Target, a DUF6922 domain-containing protein from delta proteobacterium NaphS2: MSKRVDVKSIFEPALFWDAQDIDPKRHSQYIIARVLDYGDEKDLRRLREMYSDSHLLEVVQNRRGLLPMTRRFWTLYFGVSSKESR

Starting binder, a nanobody: EVQLQESGGGLVQAGGSLRLSCAASGSTFRFLGSGWYRQAPGKQREVVAVILHNGLTAYVDSVKGRFTISRDNAKNTVYLQMNSLKPEDTAVYYCNVYLEGDGFTEEWGKGTLVTVSS

A model of the two together, with the target as the first chain:
């Protein structure tokens, strides 16, 4: 098991008001979604240090619980075009 | 209820500039995000720029460096400053806002035409 990391010491603690004992490996989709929905640029920078852009984009494209504008914004922000649409 | 009114469109020569405005009126609401979209004749509507409640912005590659989205919170107005316009920017431009009130809603404007001549 990887060395434990205190997620609330990395990100704005208010992002995870509803959880304890957050594991970066097991709860990666939860962490990613919360930061993409509510995080600021500092939270995003830290998120990108922990997870690859491809992992983040997979969450953006596939996770159902994101706020309505999150998928659109983060797709543009990472520079992923709508080239996948035909 | 919230209603959106776009303005600032018109005819402009290539290389010129326009500033589009999207004014929201109606009930009190919490702003979550907004965007500008465009639809050229015979094409599907595409996203141009998006701004989130925390001030982060993003743009489609074809307009980066030329267009700037911004918001005036006191006036509930979102702007799109369009510089170095090209004929391929010709389209009807629509704004939207995503709002939180008794639920989450997305409201759209009626559109404003931008024509860029060579």
């Amino acid at each position: 098991m990887s060395k434990r990391v205190d997620v609330k010491s990395i990100f704005e603690p208010a992002l995870f008001w509803d959880a304890q004992d957050i594991d970066p490996k097991r709860h990666s989709q939860y962490i990613i979604a919360r930061v993409l929905d509510y995080g600021d640029e500092k939270d995003l920078r830290r998120l990108r240090e922990m997870y690859s852009d491809s992992h983040l984009l997979e969450v953006v494209q596939n996770r159902r619980g994101l706020l309505p504008m999150t998928r659109r914004f983060w797709t543009l922000y990472f520079g992923v075009s709508s080239k996948e649409s035909r | 209820e919230v209603q959106l009114q776009e303005s600032g469109g018109g005819l402009v020569q290539a290389g010129g500039s326009l500033r589009l405005s999207c004014a929201a009126s109606g009930s009190t609401f919490r702003f979550l995000g907004s965007g500008w979209y465009r639809q050229a004749p015979g094409k599907q509507r595409e996203v141009v720029a998006v701004i989130l409640h925390n001030g982060l912005t993003a743009y489609v590659d074809s307009v980066k460096g030329r267009f700037t989205i911004s918001r005036d919170n006191a006036k509930n107005t979102v702007y799109l400053q369009m510089n170095s316009l090209k004929p391929e920017d010709t389209a009807v431009y629509y704004c939207n806002v995503y709002l939180e009130g008794d639920g989450f809603t997305e409201e759209w404007g009626k559109g404003t035409l931008v024509t860029v001549s060579s």

The target's site is largely helical. It combines nonpolar and aromatic residues (Tyr38, Leu44, Leu67, Pro68, Met69, Phe73, Trp74, Leu76, Tyr77) with Gly39 and the charged Asp37, Asp40, Glu41, Arg48 and Arg72. The binder meets it mainly through CDR2, with help from CDR3 and framework Val47.

Nothing here is measured: all structures and effects on binding are a model's predictions. Each step mutates the baseline, the best binder so far, which is initially the starting sequence. Numbering runs sequentially along each chain, without an antibody scheme.

Problem: With Ser34Asp in CDR1 and Tyr98Leu in CDR3, is the binder predicted to be stronger or weaker?

Solution: Neither; it is comparable, and the baseline stays. Asp34 only grazes the target's Met69, as serine does. Leu98 rests against the target's Pro68 and Met69 just like tyrosine, which suggests that this contact needs no aromatic ring.

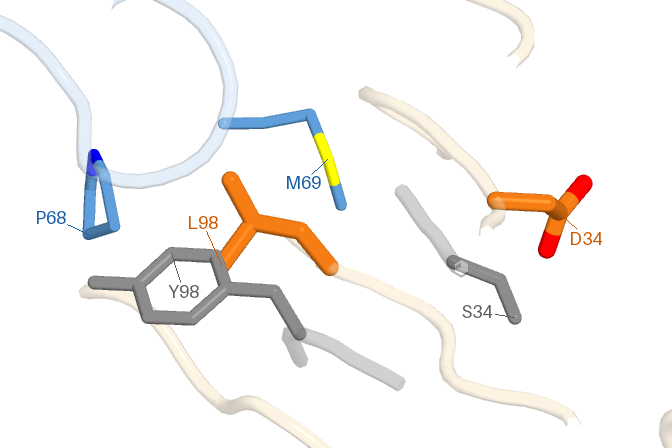
Tyr98Leu and Ser34Asp near the target's Pro68 and Met69, with old side chains gray, new ones orange and target residues blue. In every panel, a dashed line is a polar contact in that particular model; a bond that most other predictions lack is treated as absent in the text.

Problem: If Leu56Val and Ala58Phe go into CDR2, is the modelled complex more or less stable?

Solution: Far less stable, so both are dropped. In the baseline, Leu56 lies against the target's Phe73 and Trp74, and Ala58 against Phe73, Leu76 and Tyr77. The variant cannot be placed reliably on the target. Phenylalanine may overcrowd the space alanine occupies, or valine may fall short, but the pair cannot be separated.

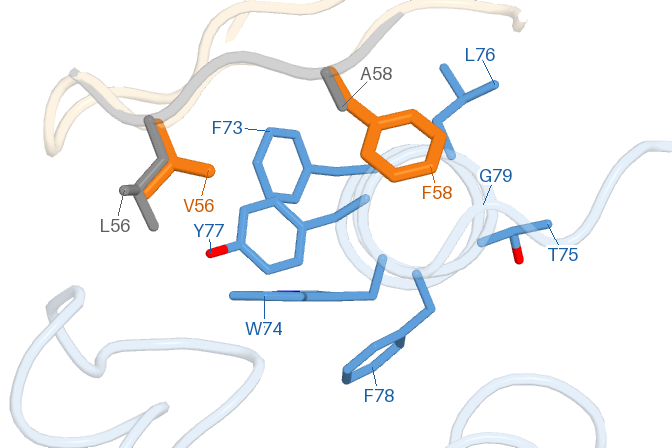
Leu56Val and Ala58Phe laid onto the earlier design's pose, beside target residues Phe73 to Gly79.

Problem: Does Val50Leu in CDR2 improve or worsen predicted binding?

Solution: It improves it, and this variant becomes the baseline. Valine contacts the target's Met69, Phe73 and Leu76; leucine keeps these and also reaches Arg72. The extra carbon probably fills this mostly nonpolar patch more fully.

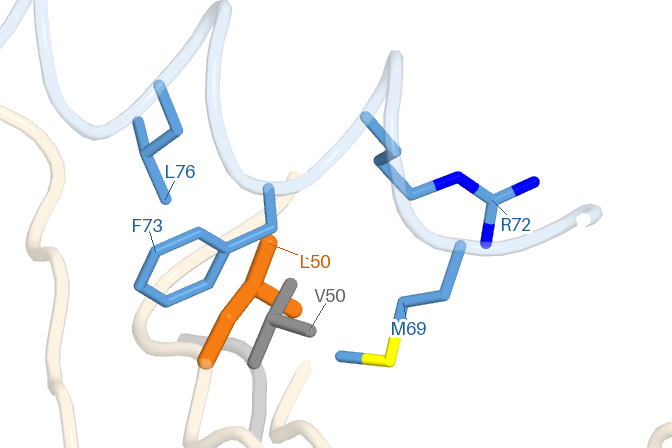
Val50Leu with the target's Met69, Arg72, Phe73 and Leu76.

Problem: Does Phe104Tyr in CDR3 reduce the binder's predicted hold on the target?

Solution: No, the hold is about the same, and the baseline stays. Phenylalanine touches the target's Leu67 and Pro68, while tyrosine keeps only Leu67. The added hydroxyl finds no hydrogen-bonding partner on the target.

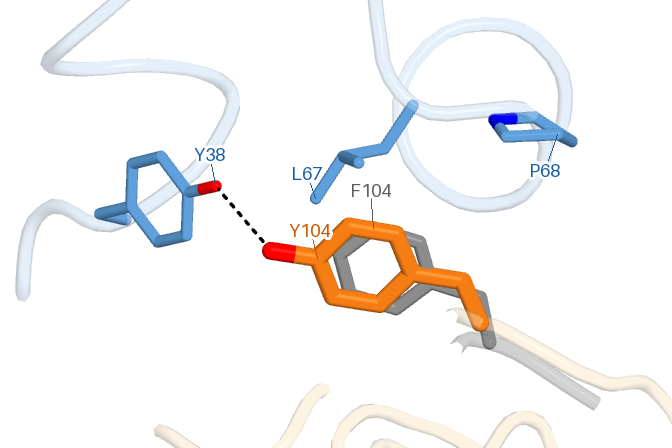
Phe104Tyr with the target's Tyr38, Leu67 and Pro68.

Problem: Where does Asn54Ser in CDR2, paired with Phe104Tyr, rank in predicted binding?

Solution: Level with the baseline, so neither is kept. The shorter Ser54 loses asparagine's hydrogen bond to the backbone of the target's Gly39 but still touches Asp40. Tyr104 this time keeps the target's Pro68 instead of Leu67, hinting that the ring has no single preferred seat.

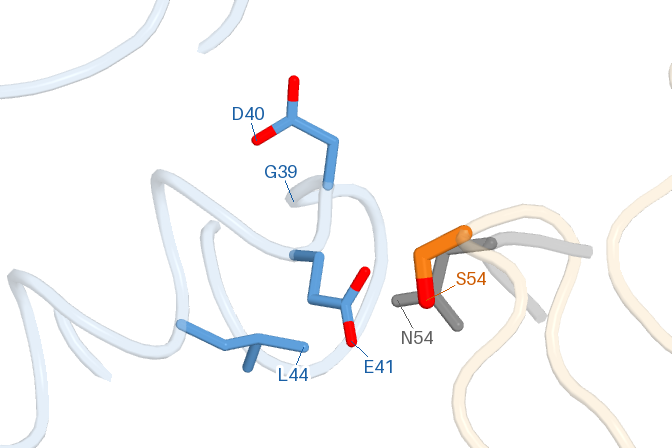
Asn54Ser with the target's Gly39, Asp40, Glu41 and Leu44.

Problem: What is the predicted verdict on Gly33Ala in CDR1 with Asn96Ser in CDR3: tighter, looser or the same?

Solution: The same, and the baseline stays. Alanine's methyl group turns a glancing contact with the target's Met69 into packing, while Ser96 gives up a faint contact with Arg72. Elsewhere, the binder's Leu52 leaves the target's Met69 and its Asn54 leaves Asp40, so gains and losses may cancel.

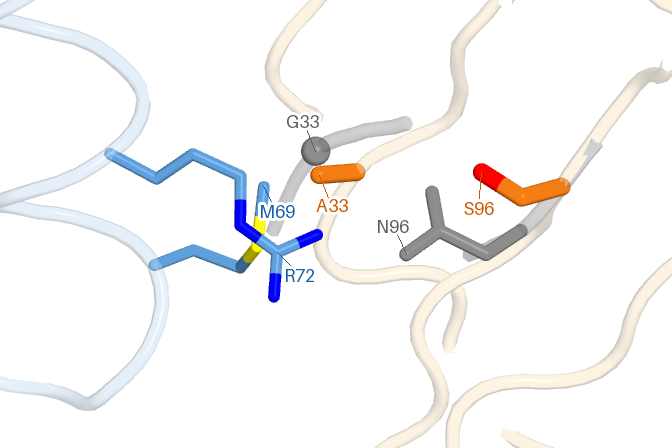
Gly33Ala and Asn96Ser near the target's Met69 and Arg72.

Problem: Do Ser34Gly and Leu50Phe make a stronger or weaker binder in the model?

Solution: Neither, and both are set aside. Gly34 loses serine's light touch on the target's Met69. Phe50 retains the target's Met69 and Phe73 but not Arg72 or Leu76, while the binder's Leu32 picks up Met69. The larger ring seems to rearrange the packing without improving it.

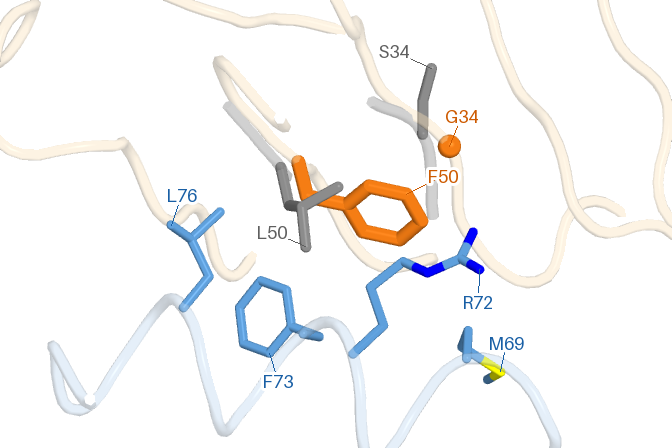
Leu50Phe and Ser34Gly with the target's Met69, Arg72, Phe73 and Leu76.

Problem: With Leu56Phe, is the complex expected to be more or less stable?

Solution: About equally stable, so leucine stays. Phenylalanine preserves its contacts with the target's Leu44, Phe73 and Trp74 and extends to Asp40 and Glu41. There is evidently room for a ring, but a nonpolar one probably gains little from acidic neighbors.

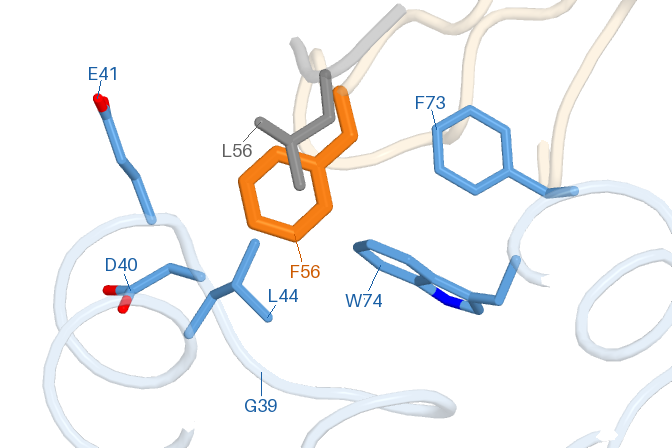
Leu56Phe with the target's Asp40, Glu41, Leu44, Phe73 and Trp74.

Problem: Does Asn54Ser on its own improve or worsen computed binding?

Solution: Neither; it looks neutral and is not kept. Again the contact with the target's Asp40 survives and the hydrogen bond to Gly39 goes. Tested alone, that bond appears to be worth little, perhaps because water can satisfy the same groups.

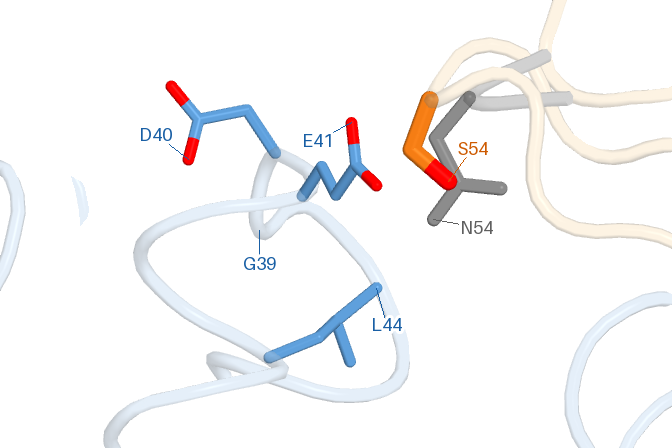
Asn54Ser beside the target's Gly39, Asp40, Glu41 and Leu44.

Problem: Do Ser34Leu and the CDR2 mutation His53Trp loosen the modelled hold?

Solution: No, it is essentially unaffected, and the baseline stays. Leu34 makes no lasting contact with the target. Histidine only skims the target's Asp37, Tyr38 and Gly39, whereas tryptophan lies against Tyr38, Gly39 and Asp40. Covering this rather polar stretch may cost as much in displaced water as it returns in packing.

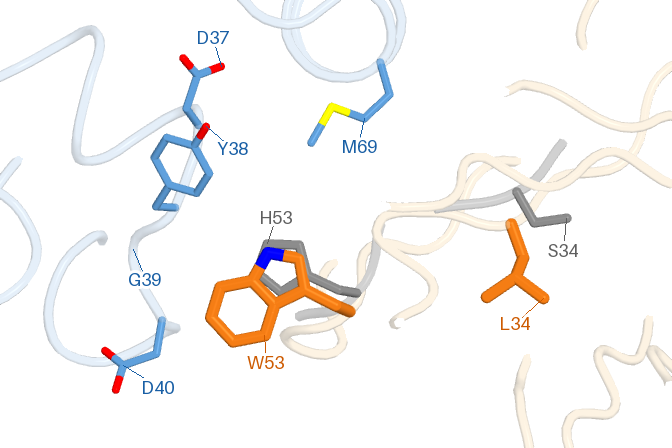
His53Trp and Ser34Leu with target residues Asp37 to Asp40 and Met69.

Problem: How does Ser34Asn rank against the baseline in predicted binding?

Solution: Level with it, so serine stays. Both residues merely brush the target's Met69. Aspartate, glycine, leucine and asparagine all appear in neutral variants, suggesting that position 34 contributes little.

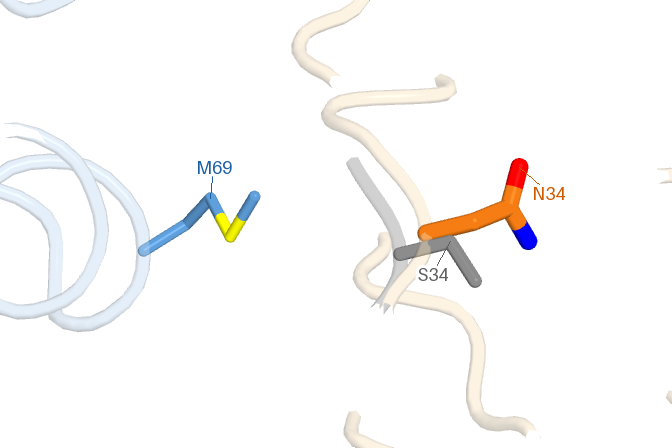
Ser34Asn near the target's Met69.

Problem: With Leu56Met and Phe104Val, is computed binding tighter, looser or the same?

Solution: The same, and neither is kept. Flexible Met56 retains the target's Leu44, Phe73 and Trp74 and adds Tyr77. The small Val104 loses the target's Pro68 and scarcely reaches Leu67. Either the effects offset each other or both are minor.

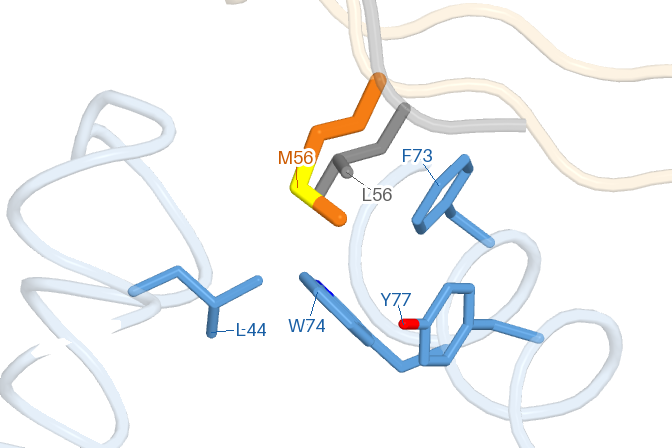
Leu56Met with the target's Leu44, Phe73, Trp74 and Tyr77.

Problem: Are Leu50Ile and Tyr59Gln, both in CDR2, expected to give a stronger or weaker binder?

Solution: Neither, so the baseline stays. Ile50 matches leucine's contacts with the target's Met69, Arg72, Phe73 and Leu76, suggesting that nonpolar bulk matters more here than branching. Position 59 only grazes the target's Leu76 with either side chain.

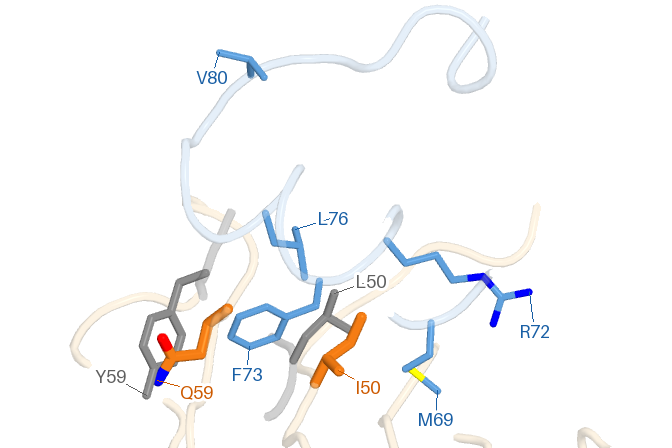
Leu50Ile and Tyr59Gln with the target's Met69, Arg72, Phe73, Leu76 and Val80.

Problem: If Leu56Phe and Ala58Ser go in, is the predicted complex more or less stable?

Solution: About equally stable, and both are set aside. Phe56 again extends to the target's Asp40 and Glu41, while the binder's Asn54 loses Asp40. Ser58 keeps alanine's contacts with the target's Phe73, Leu76 and Tyr77 and adds a hydrogen bond to the Tyr77 backbone. A small polar residue seems to fit here, without clear benefit.

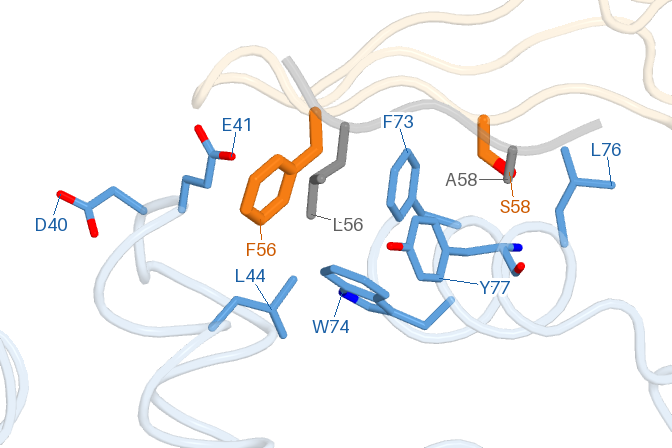
Leu56Phe and Ala58Ser with the target's Asp40, Glu41, Leu44, Phe73, Trp74, Leu76 and Tyr77.

Problem: Do the CDR2 mutations Leu52Ile and Leu56Tyr improve or worsen modelled binding?

Solution: They improve it, and both enter the baseline. Ile52 contacts the target's Met69, Phe73 and Trp74, as leucine does. Tyr56 keeps the target's Leu44, Phe73 and Trp74 and adds Tyr77. The hydrogen bond to the target's Gly39 backbone passes from the binder's Asn54 to His53.

The loop may sit better as a whole, but neither mutation can take the credit alone. Met56 also reaches Tyr77 and Phe56 also supplies a ring, both in neutral variants, so neither feature is a sufficient explanation.

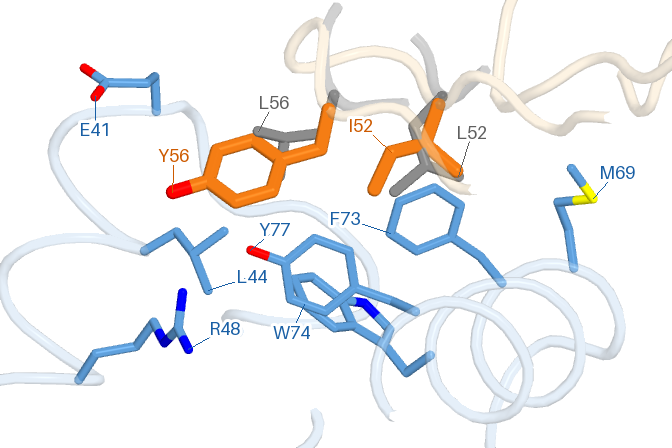
Leu56Tyr and Leu52Ile with the target's Leu44, Met69, Phe73, Trp74 and Tyr77.

Problem: Do Leu32Met in CDR1 and Tyr98Asp in CDR3 reduce the predicted hold?

Solution: No, the hold becomes firmer, and both join the baseline. Met32 rests on the target's Tyr38, as leucine does. Asp98 gives up tyrosine's packing against the target's Leu67, Pro68 and Met69, leaving a faint touch on Met69, and the binder's Phe104 loses Leu67.

Meanwhile, the binder's Gly101 gains a backbone-to-backbone hydrogen bond with the target's Met69. A smaller, polar residue at 98 may let CDR3 settle into this arrangement, although Met32 could also contribute.

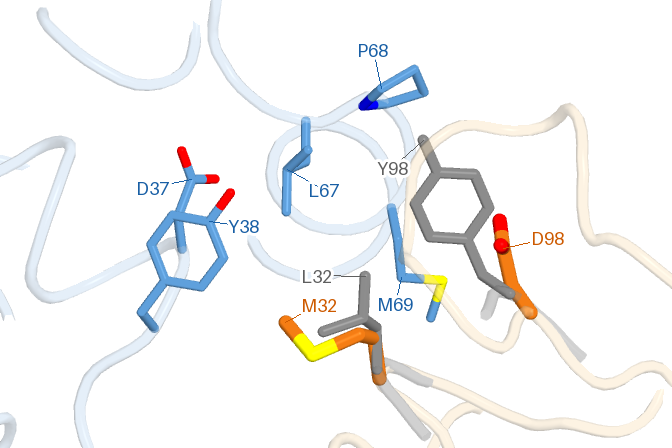
Leu32Met and Tyr98Asp with the target's Asp37, Tyr38, Leu67, Pro68 and Met69.

Problem: On this baseline, how does Asn54Ser with Phe104Tyr rank in predicted binding?

Solution: Level with it, so neither is kept. Serine touches the target's Asp40 just as asparagine does, and position 104 now has no persistent target contact with either ring. The mutations have little to disturb.

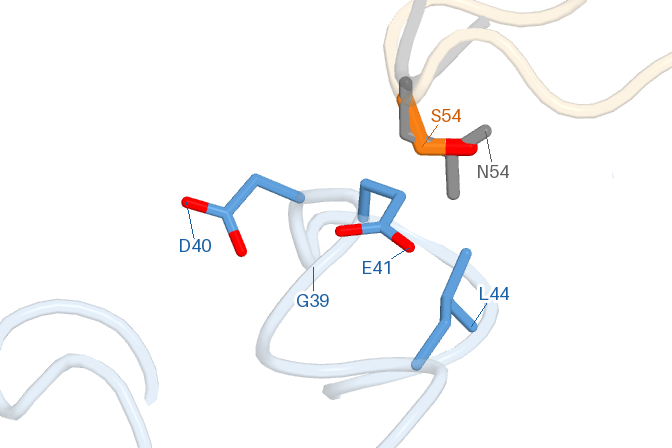
Asn54Ser near the target's Gly39, Asp40, Glu41 and Leu44.

The best design carries Leu32Met, Val50Leu, Leu52Ile, Leu56Tyr and Tyr98Asp. It is predicted to bind far better than the start, with moderate confidence in the modelled interface.

Final binder: EVQLQESGGGLVQAGGSLRLSCAASGSTFRFMGSGWYRQAPGKQREVVALIIHNGYTAYVDSVKGRFTISRDNAKNTVYLQMNSLKPEDTAVYYCNVDLEGDGFTEEWGKGTLVTVSS

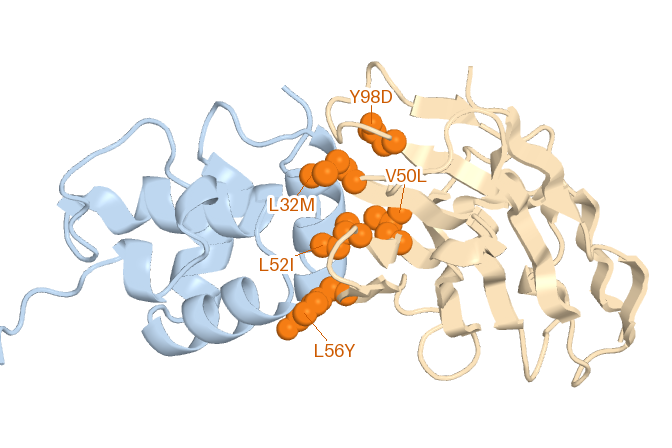
The whole final complex, with the target pale blue, the binder pale orange and side chains that differ from the start as orange spheres.

Against this target, the predictions favor a nonpolar CDR2 surface centered on the target's Phe73 and spreading over Met69, Trp74, Leu76 and Tyr77. Binder position 50 suits a medium aliphatic side chain, with leucine over valine the only gain traced to a single mutation. Isoleucine at 52 and tyrosine at 56 are favored as a pair, while 58 works with small alanine or serine. Framework Val47 adds packing on the target's Leu76.

Around this core, the favored design places Met32 and His53 against the target's Tyr38 and pairs Met32 with Asp98. Its His53 and Gly101 form hydrogen bonds to the target's backbone at Gly39 and Met69, respectively. The target's Arg72 receives a hydrogen bond from the binder's Tyr37 and a salt bridge from its Glu106, though neither position is tested by mutation.

The substitutions tried at binder positions 34, 54, 59 and 104 offer little, as do larger rings that merely extend toward the target's Asp40 and Glu41. Above all, the predictions argue against combining a shortened side chain at 56 with a bulky one at 58.